# Designing a helical minibinder against ISG15

The binder covers a long stretch of strands and loops on ISG15, a ubiquitin-like modifier. This surface runs from a hydrophobic patch, through a polar connecting loop, to a region of mixed charge.

Target sequence: MALWLSVKLLSGETHRLEVTSTTTVSAFKAQIAKKTGVSPYQQKLACQNGAYVELRDGSRLSDYQLKPGDIILLVVKSEEPITIFVKNDKGRTGTYTVLPSDGVTQFKGRVQQQESIQAEQFWLSFEGKPLEDGHKLGDYNIAPHCTIFLHLRLRGG

Starting binder, 92 residues: QSDEAERARWLRARRRAYRARVRRAARRMLHSGGISPEQLFLLLLLLEELEKEERRDREEEEREQREEREREREEERERRRRRRRRRRHRRR

All structures here are computed, and so is every verdict on whether a swap helps, hurts or leaves binding alone; nothing is measured.

The binder's second helix lays Phe41, Leu42, Leu43, Leu45 and Leu46 over the target patch formed by Leu9, Leu10, Tyr52, Leu73 and Val75. Both helices meet the target loop from Lys77 to Pro81, and the first reaches on to target Tyr96, Thr97, Asp102 and Arg110. Each trial modifies the best design so far, called the baseline.

## 1. E4G/E38N

With E4G/E38N, predicted binding is about unchanged. In the first helix, binder Glu4 rests against target Tyr96 and forms a salt bridge with Arg110, whereas glycine only grazes this region. In the second, Asn38 gives up the salt bridge from Glu38 to target Lys8. Binder Asp3 also loses its hydrogen bond to target Gln113. These polar links seem dispensable, perhaps because water competes for them. The baseline stays.

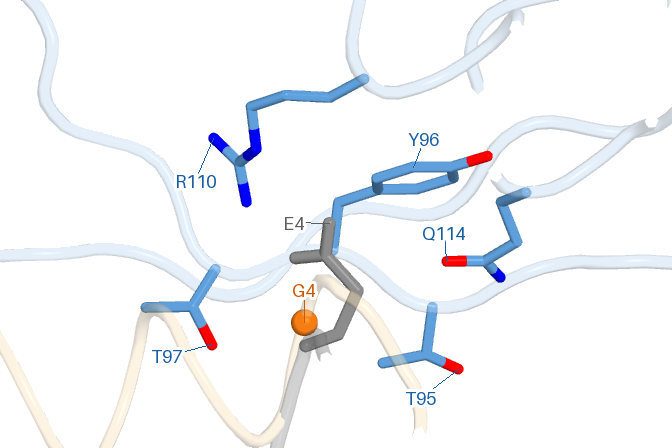
E4G near target Tyr96, Thr97 and Arg110, with the old side chain gray, the new one orange and target residues blue. Only one of the repeated predictions is pictured each time, with dashes for its possible hydrogen bonds; the text goes by what most predictions agree on, which may be fewer bonds.

## 2. R7Y/L42F

R7Y/L42F comes out level with the baseline and is not kept. Binder Arg7, in the first helix, hydrogen-bonds to the backbone of target Thr97, pairs with Asp102 and lies against the like-charged Arg110. Tyrosine retains only the packing with Arg110. On the hydrophobic patch, Phe42 adds target Lys8, Leu74 and Val75 to leucine's contacts, but binder Gln39 and Leu43 lose hold of target Leu10. Gains and losses may cancel.

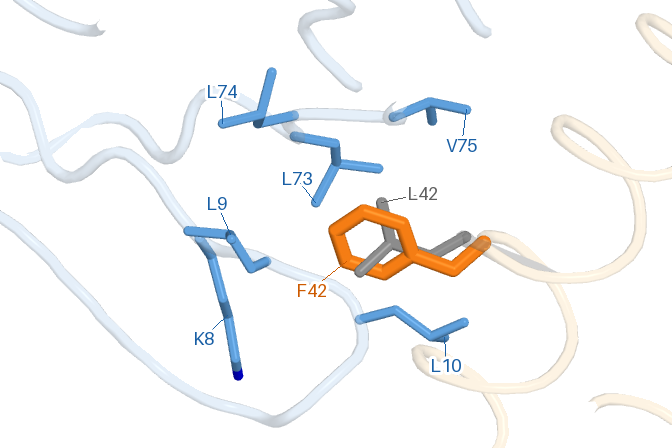
L42F among target Lys8 to Leu10 and Leu73 to Val75.

## 3. R7Q/L46F

R7Q/L46F makes a far poorer predicted binder and is dropped. No reliable bound arrangement emerges, so the new contacts are unknown. Glutamine cannot replace the salt bridge from binder Arg7 to target Asp102, and phenylalanine may be too bulky where binder Leu46 meets target Val75. Either swap, or both, could be responsible.

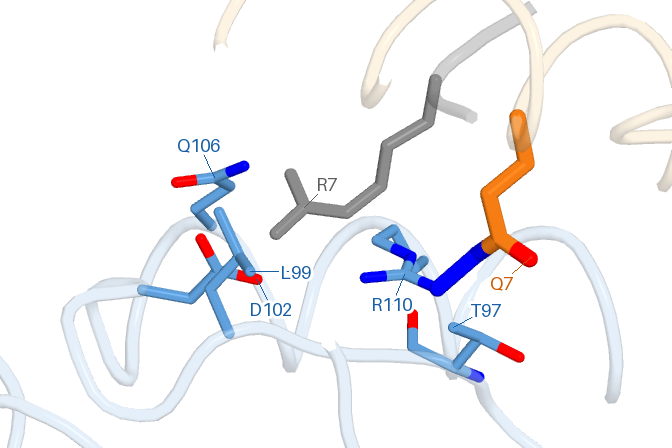
R7Q near target Thr97, Asp102 and Arg110.

## 4. D3P/R15N

D3P/R15N, both in the first helix, gives a better predicted binder and becomes the baseline. Pro3 gives up the hydrogen bond to target Gln113, though proline often suits the start of a helix. Binder Arg15 lies against target Ser78 and Pro81; the shorter Asn15 keeps Ser78 and hydrogen-bonds to the backbone of Glu79.

Elsewhere, binder Leu11 now meets target Pro81, while binder Tyr18 packs against target Ser78 and binder Glu53 bonds to that serine's backbone. A closer fit around the loop may explain the gain, but neither swap is tested alone.

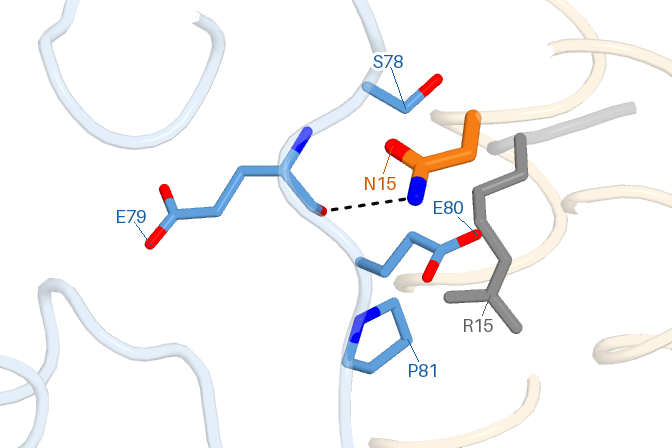
R15N beside target Ser78, Glu79, Glu80 and Pro81.

## 5. R7K/L43M

R7K/L43M leaves predicted binding much the same, so the baseline stands. Binder Lys7 loses the bond to target Thr97 but preserves the salt bridge with Asp102 and the packing against Arg110. Binder Met43 covers target Leu10 as leucine does. Both swaps conserve the side chain's character, which probably explains the tolerance.

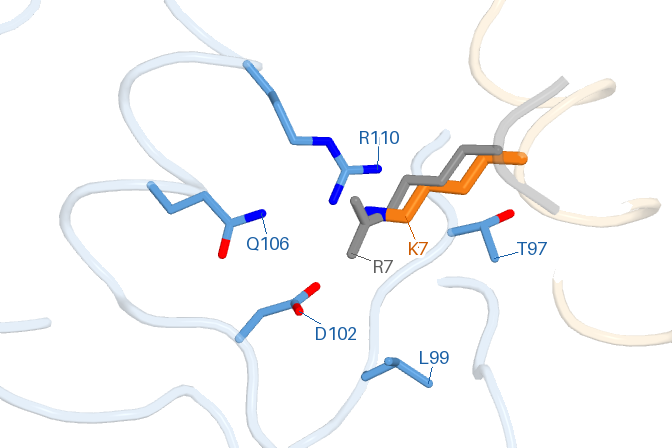
R7K with target Thr97, Asp102 and Arg110.

## 6. R7D/E53K

The double charge reversal R7D/E53K is a much poorer predicted binder and is discarded. It cannot be placed on the target with confidence. In the baseline arrangement, binder Asp7 would bring negative charge toward target Asp102. Lys53, in the second helix, might suit target Glu80, but it removes the carboxylate that bonds to Ser78. The two effects cannot be separated.

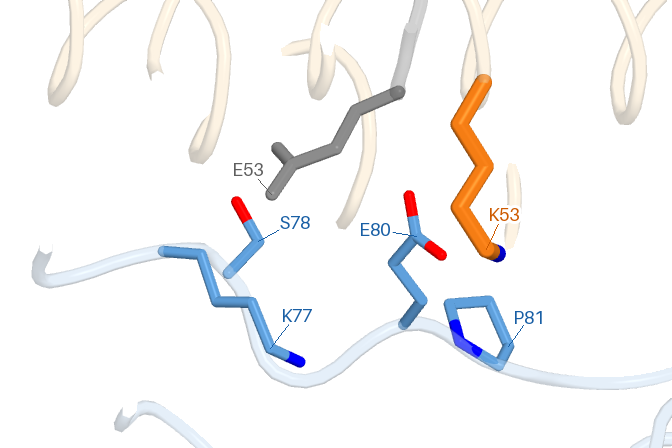
E53K, laid onto the baseline's pose, near target Lys77, Ser78 and Glu80.

## 7. E60N

E60N makes no appreciable difference to the prediction and is not retained. Binder Glu60, farther along the second helix, hydrogen-bonds to target Thr83 and His145, while asparagine finds no lasting partner. Binder Arg56 gains packing against target Glu80. Either this compensates, or the lost bonds contribute little.

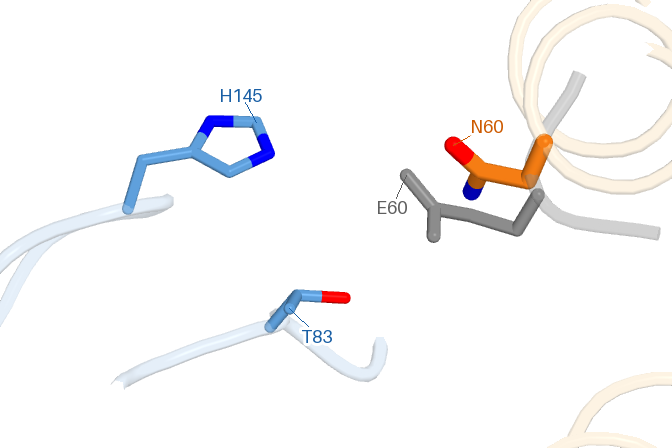
E60N with target Thr83 and His145.

## 8. E4H/R71M

A better predicted binder results from E4H/R71M, and both swaps enter the baseline. Binder His4 gives up the salt bridge with target Arg110, but lies against Thr95 as well as Tyr96 and hydrogen-bonds with Thr97. A flat, polar ring plausibly suits this strand. Position 71, in the second helix, has no stable target contact before or after. The contacts point toward histidine, but this trial does not isolate it.

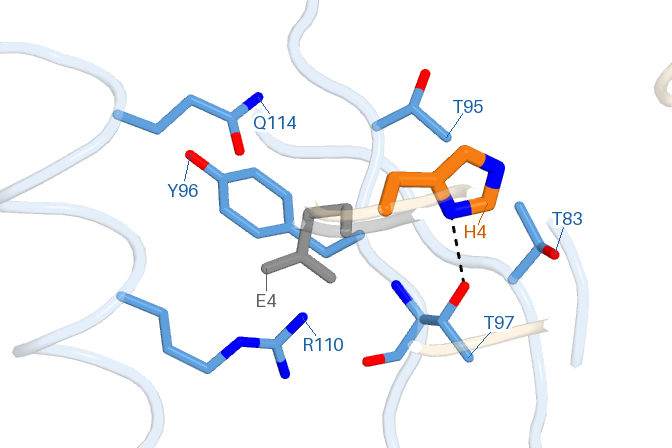
E4H beside target Thr95, Tyr96, Thr97 and Arg110.

## 9. L45N

L45N alone produces a far poorer predicted binder, so leucine stays. Binder Leu45 sits against target Val75, whereas asparagine only brushes Val75 and Lys44. The likely cost is lost hydrophobic packing, with a polar amide left where it has no good partner.

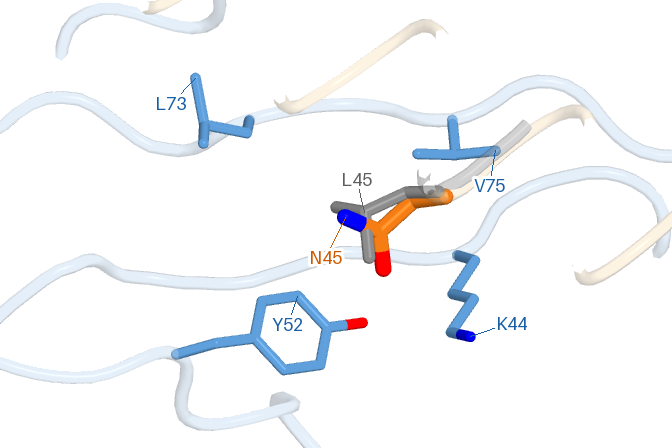
L45N among target Lys44, Tyr52, Leu73 and Val75.

## 10. R63T

The R63T variant is a poorer predicted binder and is set aside. Binder Arg63, in the second helix, both lies against target His145 and hydrogen-bonds to it. Threonine does neither, presumably because it is too short; its branched side chain is also less suited to a helix.

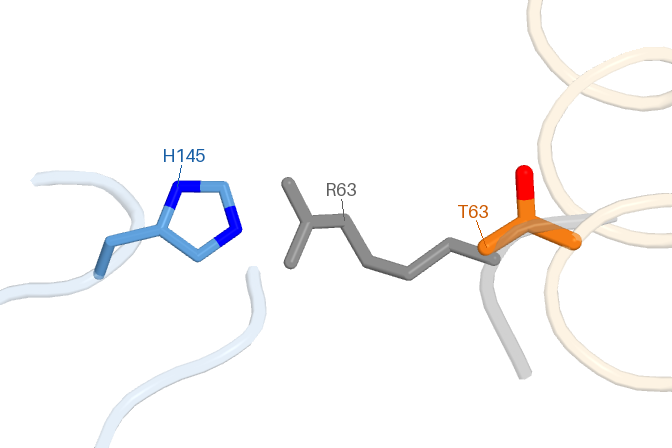
R63T opposite target His145.

## 11. E53M

With E53M the design becomes a poorer predicted binder, and glutamate is retained. Binder Met53 still touches target Ser78 and Glu80, but loses the hydrogen bonds to the serine's side chain and backbone. Binder Asn15 trades its packing against that serine for a hydrogen bond. Glutamate's bonds apparently outweigh any repulsion from target Glu80.

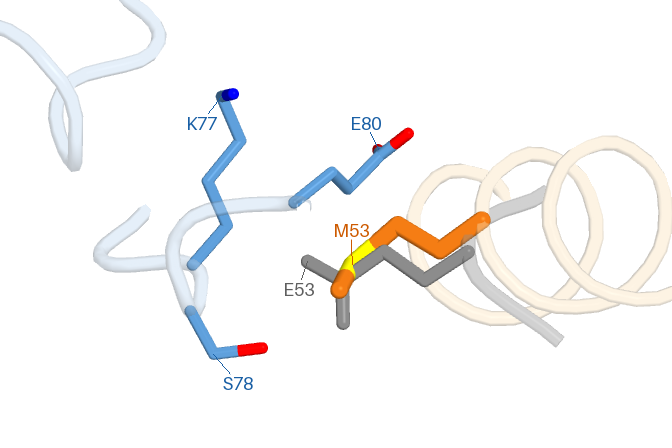
E53M beside target Lys77, Ser78 and Glu80.

## 12. L45I/R63A

L45I/R63A yields a poorer predicted binder and is not carried forward. Binder Ile45 keeps contact with target Val75 and adds Tyr52. Ala63 loses target His145, and binder Glu60 loses its bonds to target Thr83 and His145. Given R63T, the missing arginine is the likelier cause, although isoleucine may contribute.

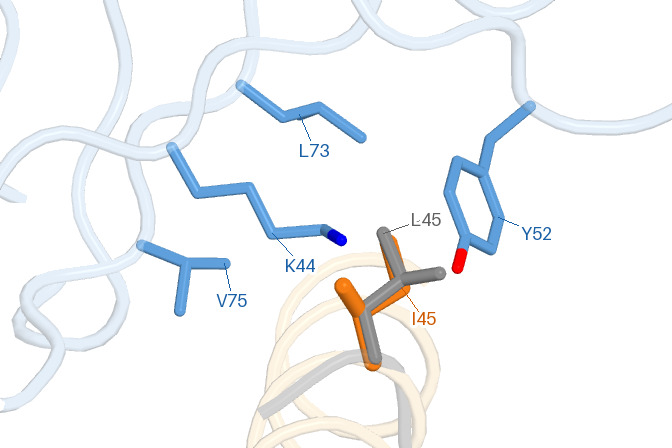
L45I among target Lys44, Tyr52, Leu73 and Val75.

## 13. R14L

R14L, in the first helix, is a poorer predicted binder than the baseline, which stands. Binder Arg14 only grazes target Leu99, and leucine makes no persistent contact. The contacts do not explain the loss.

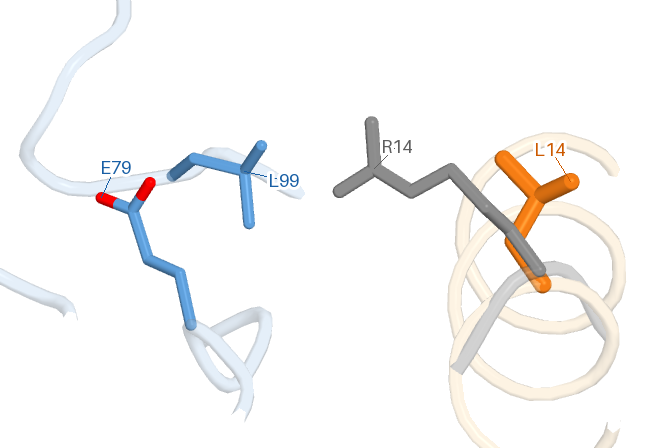
R14L near target Glu79 and Leu99.

## 14. L50F

L50F gives a better predicted binder and joins the baseline. Binder Leu50, in the second helix, has no consistent target contact, while phenylalanine lightly touches target Val76, Lys77 and Ser78. The larger ring may fill space at the interface rim, though such faint contacts explain the gain only partly.

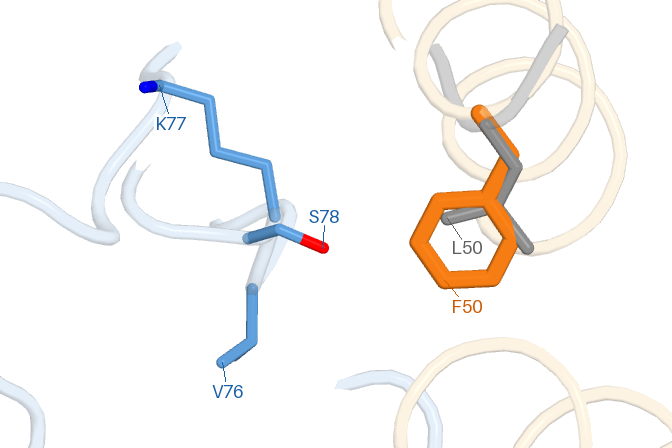
L50F beside target Val76, Lys77 and Ser78.

## 15. E67Y

Predicted binding holds steady with E67Y, which is not adopted. Neither glutamate nor tyrosine engages the target from this position in the second helix, consistent with the neutral result.

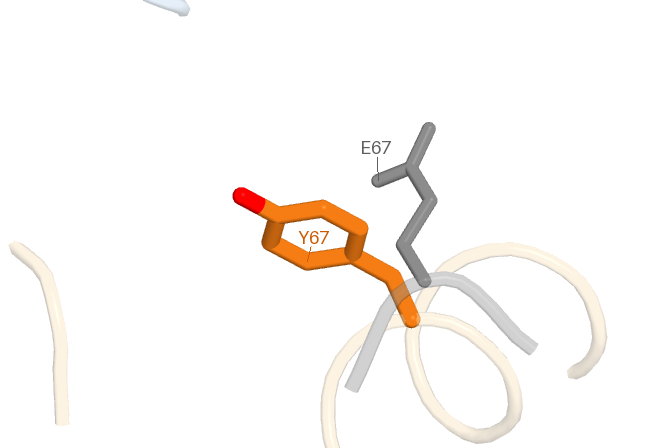
E67Y, with no target residue close enough to draw.

## 16. H4E

The reversion H4E is about as good a predicted binder as the baseline, so His4 stays. Binder Glu4 loses the packing against target Thr95, still contacts Tyr96 and Thr97, and regains the salt bridge with Arg110. The two side chains seem to offer comparable interactions here, which cautions against crediting histidine alone in trial 8.

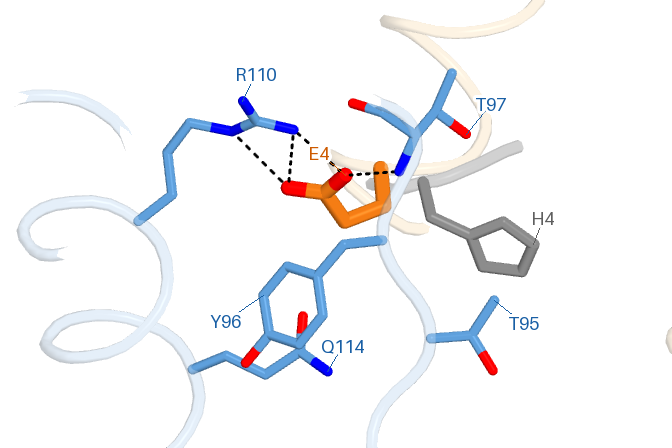
H4E beside target Thr95, Tyr96, Thr97 and Arg110.

## The final design and what the target wants

The best design comes from trial 14 and carries D3P/E4H/R15N/L50F/R71M. It is a far better predicted binder than the start, with a confidently modelled interface.

Final sequence: QSPHAERARWLRARNRAYRARVRRAARRMLHSGGISPEQLFLLLLLLEEFEKEERRDREEEEREQREEREMEREEERERRRRRRRRRRHRRR

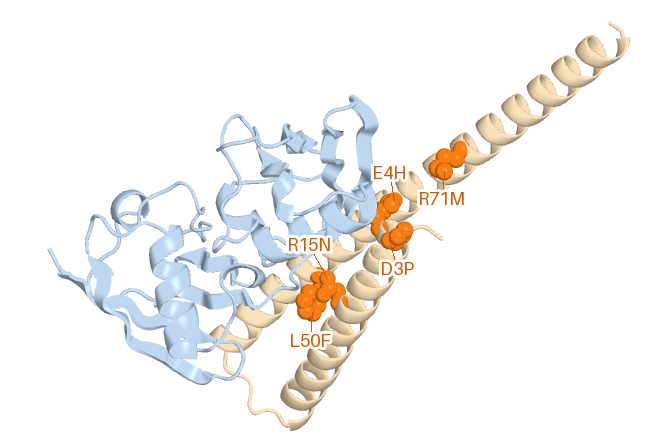
The whole final complex, with the target pale blue, the binder pale orange and side chains that differ from the start as orange spheres.

The predictions favor a hydrophobic face, at binder positions 41, 42, 43, 45 and 46, over target Leu10, Tyr52, Leu73 and Val75. Leu45 has the clearest support. Along the target's Ser78 loop, they favor hydrogen bonding from binder Glu53 and an aromatic ring at position 50, and probably a short polar residue at 15. Binder Arg63 supplies a long hydrogen-bond donor for target His145, and Arg14 is preferred to leucine for unclear reasons.

Binder position 4 accepts histidine or glutamate. At position 7, arginine or lysine pairs with target Asp102, although tyrosine is tolerated alongside L42F. The predictions argue against a small polar residue at 45, a short one at 63, and removing the hydrogen bonds at 53. They also strongly disfavor R7Q/L46F and R7D/E53K, whose swaps are tested only in pairs.